Researcher: The target is 2-amino-4-hydroxy-6-hydroxymethyldihydropteridine pyrophosphokinase from Ignavibacteriota.

Target sequence: MTKVYLALGGNVGNVINNFQKVIEVLLQNERIKNIESSSIYETKPYGDVEQNNFINSVISFDTDMNLEKLFDYTKNLEKKIGRKKSEVWGPREIDIDILLFGNNIVKNKKVTIPHKDLINRDFVLVPLLELNEELKHPATKKKIKEYLLKLKHNYIVKKLNETILK

Starting nanobody, numbered sequentially along its chain: QVQLVESGGGLVQAGGSLRLSCAASGFTFRILATHWYRQAPGKEREWVAAISSSGGIPHYADSVKGRFTISRDNAKNTVYLQMNSLKPEDTAVYYCNVRAGRPGRRTPEYWGQGTQVTVSA

Computed backbone of the complex, before any changes:
């Protein structure tokens, strides 16, 4: 079994309900075990497009799926939950990104693992550390908390009181 | 305090039908998904079917597709497994597995004690 971390995000529609739908679908998949979720954060949008604040969270689980199947599975899930498509950096109903796939380092046409933004965003690092305080970057071997301490930009506006599961 | 009670097992001839029930009690938080597993003597436990509490599309193992139907009755907090066209290979102890949500971080799992299904040739 491989430990996986997914980033969840969105700023269109009922985003927390969409996160709940993600977890409900994952719970029905027999190849997915030990689902955990971080707190939910409201964050400023990344990029130059004016849009609403985002809701972000991270989830972890164990799986015996290979990376390619997991990637296709997550993209299919995005389509099922999100009915509208937007431009690359525009408003979104749901984004699901693979942050880590065990300690693997993969870069191909389909996917980059660790995710290219793994260490660049407080709304990724903070919830990651909630799930695993001792997490290390697979390539650099540095603790993830070291990258958080070096960030100069704050995207997190607040930690919400709600959890994905009620 | 939390209990899952499977029932409806028994002895049946090949080609016959049985309906299993998984009744949940003592939960103070939402049940999010229910799975059926089975274990034949000397074999590892295998997954059979799953259904969500929100009424999503059920999922089945290839070996049971078209023969088994999983369903739920939210008023009774019970999940059913209708097993038709039973084969001797379906002989096993059938276990209910519930995945629950509660405020916080984790989705705990709970198991029943199992019910025996025996399919004679």
């Amino acid at each position: 079994m491989t430990k996986v971390y997914l980033a969840l995000g969105g700023n269109v529609g009922n985003v927390i309900n969409n996160f709940q739908k993600v977890i409900e679908v994952l719970l029905q998949n027999e190849r997915i075990k030990n689902i955990e979720s971080s707190s939910i954060y409201e964050t400023k949008p990344y990029g130059d497009v004016e849009q609403n604040n985002f809701i972000n969270s991270v989830i972890s689980f164990d799986t015996d799926m290979n990376l390619e199947k997991l990637f296709d599975y997550t993209k299919n899930l995005e389509k099922k939950i999100g009915r509208k498509k937007s431009e690359v950096w525009g408003p979104r109903e749901i984004d699901i990104d693979i942050l880590l796939f065990g300690n693997n380092i993969v870069k191909n046409k389909k996917v980059t693992i660790p995710h290219k933004d793994l260490i660049n965003r407080d709304f990724v690092l903070v919830p990651l550390l909630e799930l695993n305080e001792e997490l290390k970057h697979p390539a650099t071997k540095k603790k993830i908390k070291e990258y958080l301490l070096k960030l100069k930009h704050n995207y997190i506006v607040k930690k919400l009181n709600e959890t994905i599961l009620k | 305090q939390v209990q899952l009670v499977e029932s409806g097992g028994g002895l049946v001839q090949a080609g016959g039908s049985l309906r299993l029930s998984c009744a949940a009690s003592g939960f103070t938080f939402r049940i999010l998904a229910t799975h059926w597993y089975r274990q034949a003597p000397g074999k590892e436990r295998e997954w059979v079917a799953a259904i969500s509490s929100s009424g999503g599309i059920p999922h089945y193992a290839d070996s049971v597709k078209g023969r088994f139907t999983i369903s739920r009755d939210n008023a009774k907090n019970t999940v059913y497994l209708q097993m038709n066209s039973l084969k001797p290979e379906d002989t096993a102890v059938y276990y209910c597995n519930v995945r629950a949500g509660r405020p916080g971080r984790r989705t705990p799992e709970y198991w029943g004690q199992g019910t025996q299904v025996t399919v004679s040739a």

Modeller: All structures and outcomes here are computed by a structural model, plausible but never measured.

Researcher: The first candidate changes the binder's Ile51 to Val in CDR2 and Pro103 to Asn in CDR3. Ile51 grazes the target's Gln28, and Pro103 rests on its Lys166. Is the binder predicted to be stickier?

Modeller: Yes, stickier, so this becomes the running best. Val51 still grazes Gln28, and Asn103 has no lasting contact. The binder's Thr107 gains packing and a backbone hydrogen bond with target Ile35, while its Leu32 leaves target Leu165. CDR3 may settle better, but neither substitution can be credited alone.

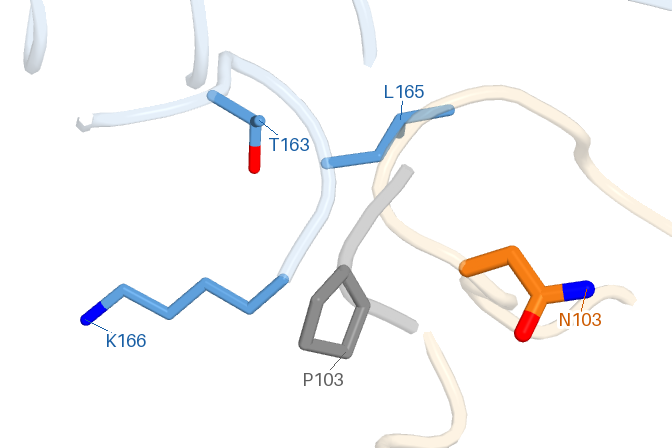
Pro103 to Asn, with the old side chain gray, the new one orange, and target Thr163, Leu165 and Lys166 blue. Each close-up shows one of several predicted models, with close polar atoms joined by dashes; the text goes by what most predictions agree on, which may be fewer bonds.

Researcher: CDR2's Ala50 sits against target Gln28. If we swap in Ala50 to Tyr, does the modelled hold change?

Modeller: Yes, it loses much of its hold, and Ala50 stays. No reliable bound arrangement emerges, probably because an aromatic ring cannot fit where a methyl group meets Gln28.

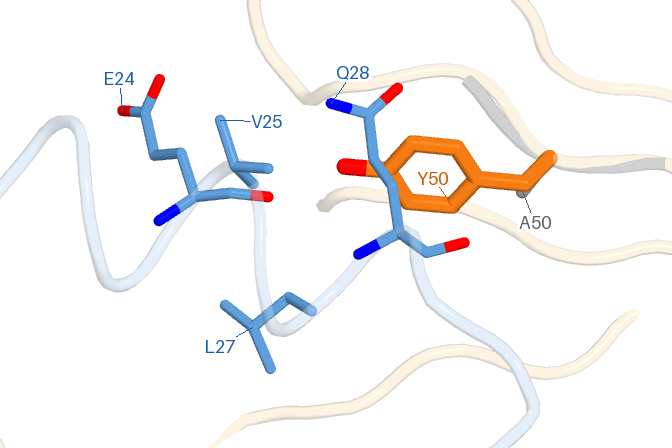
Ala50 to Tyr, laid onto the earlier pose, near target Glu24, Leu27 and Gln28.

Researcher: CDR3's Glu109 forms a salt bridge with target Lys33. Would Glu109 to Val be expected to bind less well than the running best?

Modeller: Yes, far less well, so we keep Glu109. The model cannot place this variant with confidence. Valine cannot pair with lysine, and the lost negative charge may also have offset the binder's Arg99, which lies close to Lys33.

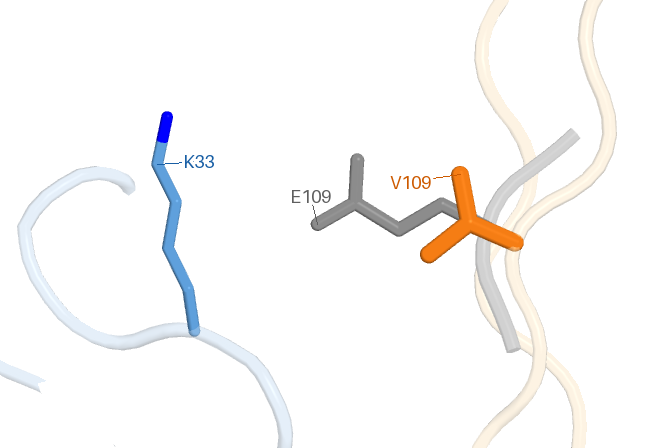
Glu109 to Val beside target Lys33.

Researcher: CDR3's Arg106 lies against target Glu36 and forms a salt bridge with it. Does Arg106 to His make the binder stickier in the model?

Modeller: No, about equally sticky, and Arg106 stays. Histidine keeps the packing and hydrogen-bonds to Glu36. A polar partner seems sufficient, perhaps because the binder's Arg105 already pairs with that glutamate.

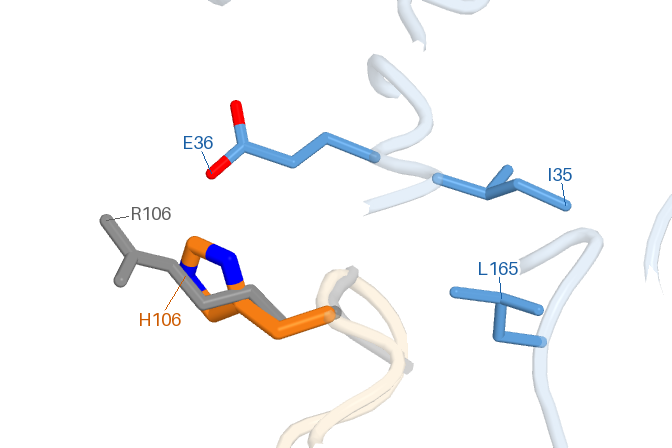
Arg106 to His near target Ile35, Glu36 and Leu165.

Researcher: Take Ser53 to Arg in CDR2 with Gly104 to Pro in CDR3. Ser53 makes no stable contact, while Gly104 brushes target Ser37, Thr163 and Leu165. Does the predicted hold differ?

Modeller: Yes, it falls sharply, and neither substitution is kept. There is no dependable pose to inspect. Arginine adds bulk and charge, and proline restricts the backbone, so either or both could be responsible.

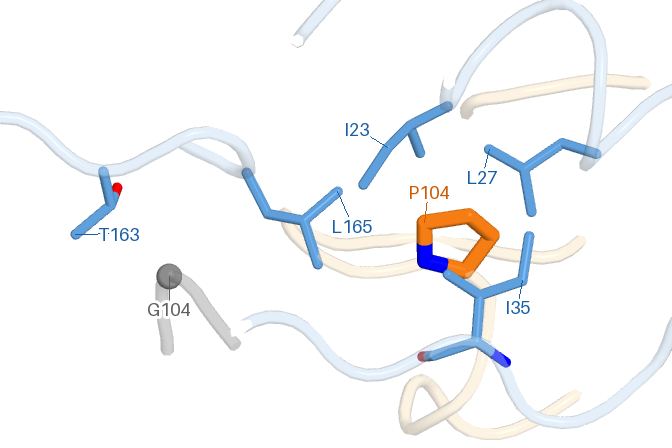
Gly104 to Pro, laid onto the earlier pose, near target Leu27, Ile35, Thr163 and Leu165.

Researcher: CDR2's His59 leans on target Gln28. Would His59 to Arg be predicted to bind less well?

Modeller: No, it would bind better, and it becomes the running best. Arg59 keeps that packing, hydrogen-bonds to Gln28's backbone and forms a salt bridge with target Glu30. The binder's Ser52 and Ile57 also gain hydrogen bonds to Gln28. Arginine's reach and charge probably let it serve both target residues at once.

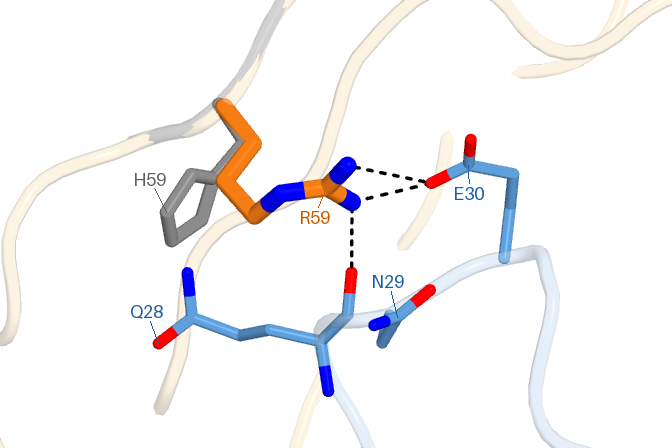
His59 to Arg beside target Gln28, Asn29 and Glu30.

Researcher: CDR2's Ser54 hydrogen-bonds to target Glu24. Does Ser54 to His give a stickier binder in the predictions?

Modeller: No, much less sticky, so Ser54 stays. Histidine touches Glu24 without the hydrogen bond, and the binder's Ser52 loses its bond to Gln28. The small hydroxyl apparently meets the carboxylate in a way the larger ring cannot.

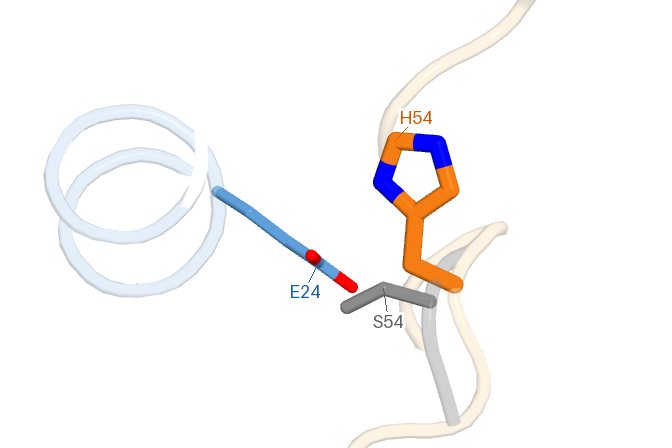
Ser54 to His beside target Glu24.

Researcher: What about Ser54 to Arg, replacing that same Glu24 partner, with Arg30 to His in CDR1? Arg30 only skims target Glu24 and Lys166. Is the computed hold any different?

Modeller: Yes, far weaker, with no trustworthy pose, so both are dropped. Despite its complementary charge, arginine may be too large at 54, though the change at 30 could also be at fault.

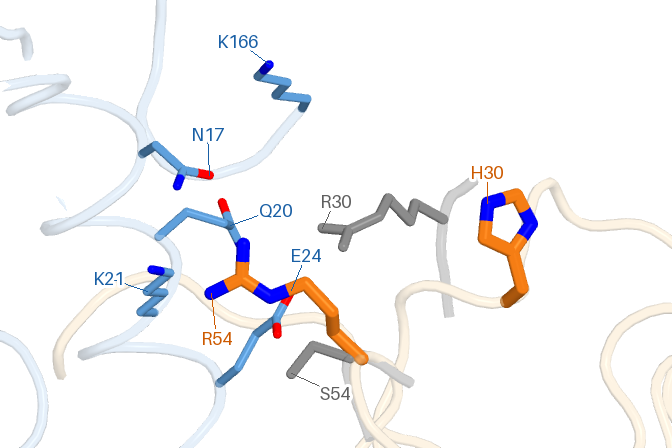
Ser54 to Arg and Arg30 to His, laid onto the earlier pose, near target Lys21, Glu24 and Lys166.

Researcher: The binder's Val51 makes only glancing contact with target Gln28. Would reverting it, Val51 to Ile, be expected to bind less well?

Modeller: Yes, far less well, and Val51 stays. The model finds no convincing complex, although the starting design had isoleucine here. The contacts don't explain this; the extra carbon might disturb how CDR2 sits in the current sequence.

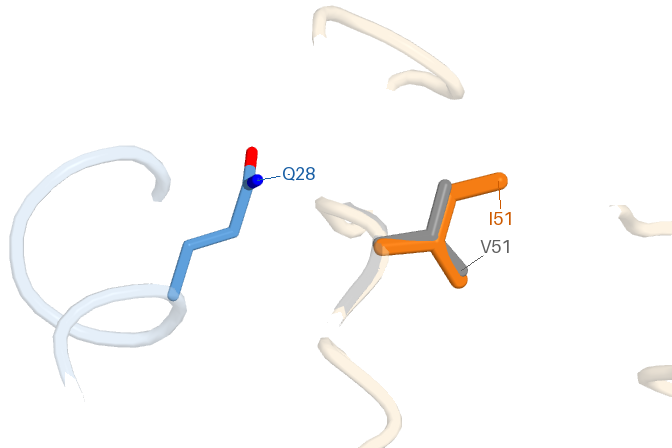
Val51 to Ile, laid onto the earlier pose, near target Gln28.

Researcher: CDR1's Phe29 has no persistent contact with the target. Does Phe29 to Gly make the modelled binder stickier?

Modeller: Yes, stickier, and it is the new running best. Gly29 makes no steady contact either, but the binder's His35 now packs against target Glu30. Any benefit is probably indirect, perhaps from letting CDR1 rearrange.

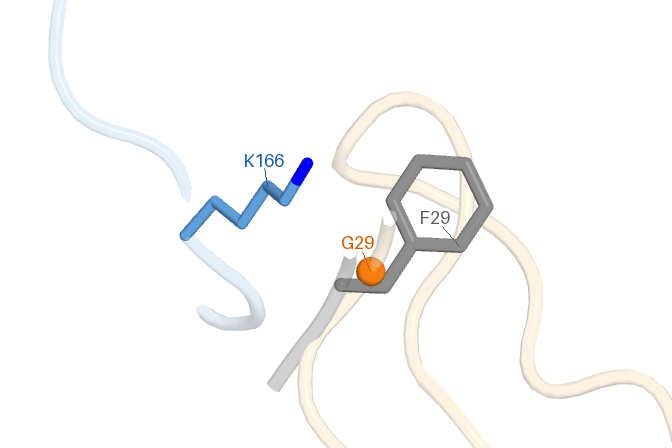
Phe29 to Gly, shown with target Lys166.

Researcher: CDR3's Gly101 also lacks a steady contact. With Gly101 to Ala, does the predicted hold change?

Modeller: Yes, it holds on better, and Ala101 joins the running best. The new methyl group rests on target Leu165. That hydrophobic contact, perhaps with a stiffer loop, seems to outweigh the binder's Arg105 losing its packing and hydrogen bond with target Leu131.

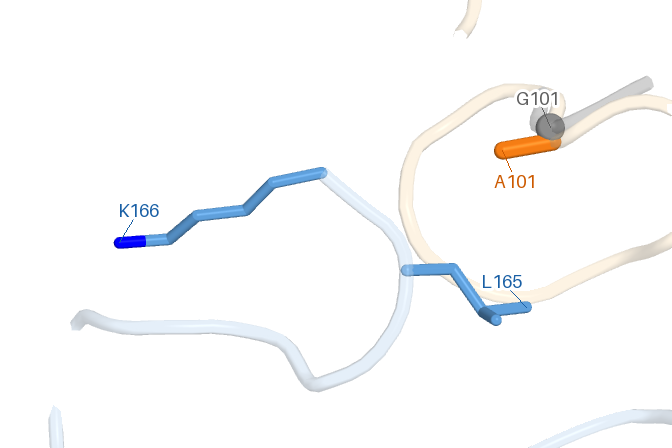
Gly101 to Ala near target Leu165 and Lys166.

Researcher: The binder's Gly104 now brushes target Ser37, Thr163, Ile164 and Leu165. Would Gly104 to Pro on its own be predicted to bind less well?

Modeller: Yes, less well, so the running best stands. Pro104 packs against Thr163 and the binder's Arg105 recovers its Leu131 contacts, but Thr107 stops packing on target Ile35. Next to Asn103, proline may bend the loop unfavorably.

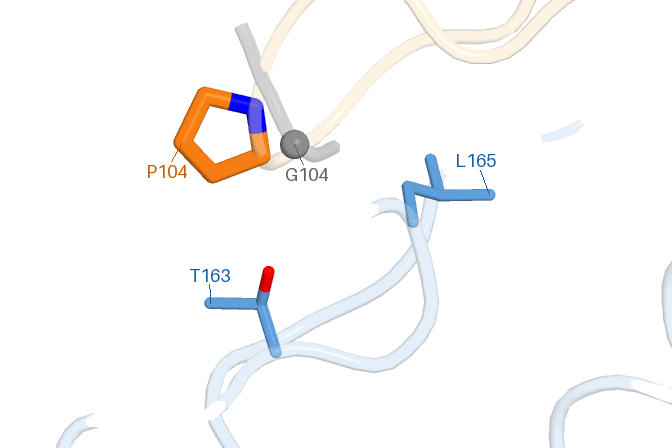
Gly104 to Pro near target Thr163 and Leu165.

Researcher: Suppose Gly104 to Pro comes with Asn103 to Pro. Gly104 has those same light contacts, and Asn103 has no steady one. Is the pair predicted to be stickier?

Modeller: Yes, stickier, and both enter the running best. Pro103 lies against target Leu165 and Lys166, and Pro104 against Thr163. The binder's Arg30 gains a backbone hydrogen bond with Lys166, and Arg105 regains its bond to Leu131's backbone. Arg59 trades its hydrogen bond to Gln28 for packing on target Asn29. Since Pro104 alone hurts, its effect depends on its neighbor. Two prolines may fix a turn that fits the target's tail.

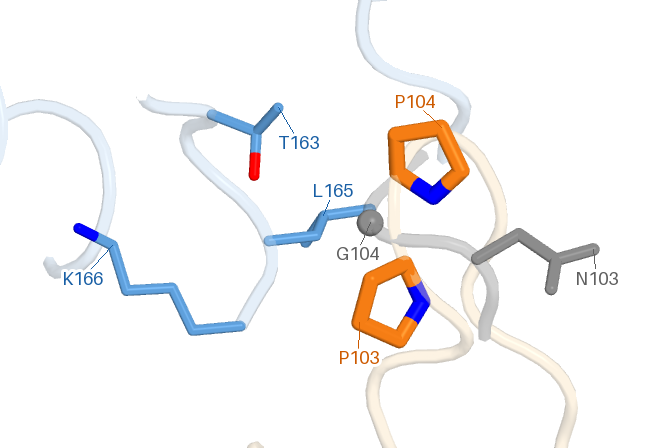
Asn103 to Pro and Gly104 to Pro beside target Thr163, Leu165 and Lys166.

Researcher: CDR3's Arg99 packs against target Leu27 and hydrogen-bonds to the backbone of Leu27 and Ile32, but sits near the like-charged Lys33. Does Arg99 to Leu alter the modelled hold?

Modeller: Not really; it is about the same, and Arg99 stays. Leucine keeps the Leu27 packing and loses the hydrogen bonds. Relief of the repulsion may compensate, along with hydrogen bonds gained from the binder's Tyr37 to Lys33 and Ser52 to Gln28.

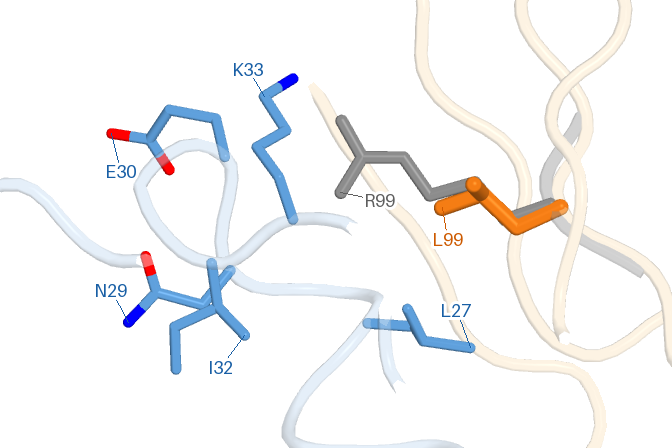
Arg99 to Leu near target Leu27, Ile32 and Lys33.

Researcher: Consider Leu32 to Pro in CDR1 with Ser52 to Val in CDR2. Both old residues touch target Glu24, with Leu32 also on Leu27 and Ser52 on Gln28. Would this be expected to bind less well?

Modeller: Yes, far less well, and neither is kept. Val52 retains serine's packing, while Pro32 keeps Leu27 but leaves Glu24. Some hydrogen bonds appear elsewhere, but the binder's Arg30 loses its bond to Lys166, Ala50 comes off Gln28, and Arg59 comes off Asn29. The loops may shift, though the blame cannot be divided between the substitutions.

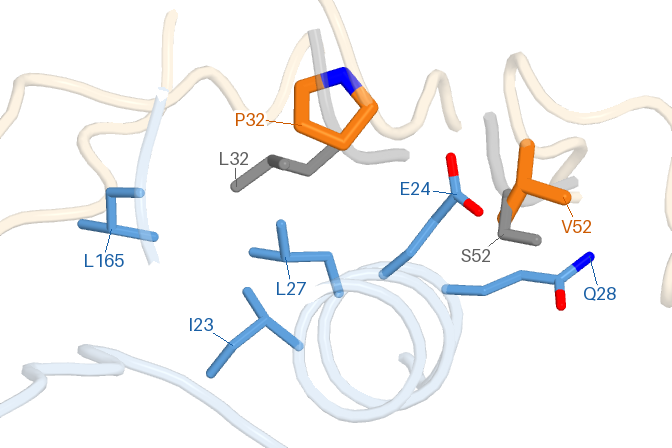
Leu32 to Pro and Ser52 to Val near target Glu24, Leu27 and Gln28.

Researcher: Which design is best overall?

Modeller: The one carrying Phe29 to Gly, Ile51 to Val, His59 to Arg, Gly101 to Ala and Gly104 to Pro, with the original Pro103 restored. It is predicted to bind far better than the start, with a confidently modelled interface.

Its sequence is: QVQLVESGGGLVQAGGSLRLSCAASGFTGRILATHWYRQAPGKEREWVAAVSSSGGIPRYADSVKGRFTISRDNAKNTVYLQMNSLKPEDTAVYYCNVRAARPPRRTPEYWGQGTQVTVSA

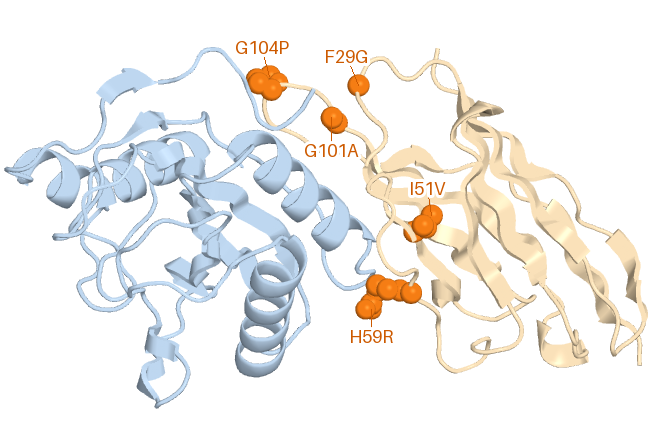
The whole final complex, with the target pale blue, the binder pale orange and side chains that differ from the start as orange spheres.

Researcher: What does this target want from a binder?

Modeller: The predictions favor close packing around the target's Leu27 and Gln28, supplied by the binder's Leu32, Ala33, His35, Ala50 and Ser52, with either arginine or leucine at 99. The target's glutamates suit positive or polar partners: Arg30 and Ser54 for Glu24, Arg59 for Glu30, and Arg105 with arginine or histidine at 106 for Glu36.

In CDR3, they favor compact nonpolar residues, Ala101, Pro103 and Pro104, against the target's tail from Thr163 to Lys166, while Arg105 and Thr107 make backbone hydrogen bonds with target Ser37 and Ile35. Away from direct contact, Gly29 and Val51 are preferred.

They argue against bulky side chains at binder positions 50 and 54, Pro104 without Pro103, and Pro32 combined with Val52. They also favor keeping Glu109 over valine, although its salt bridge with target Lys33 is not among the final design's steady contacts.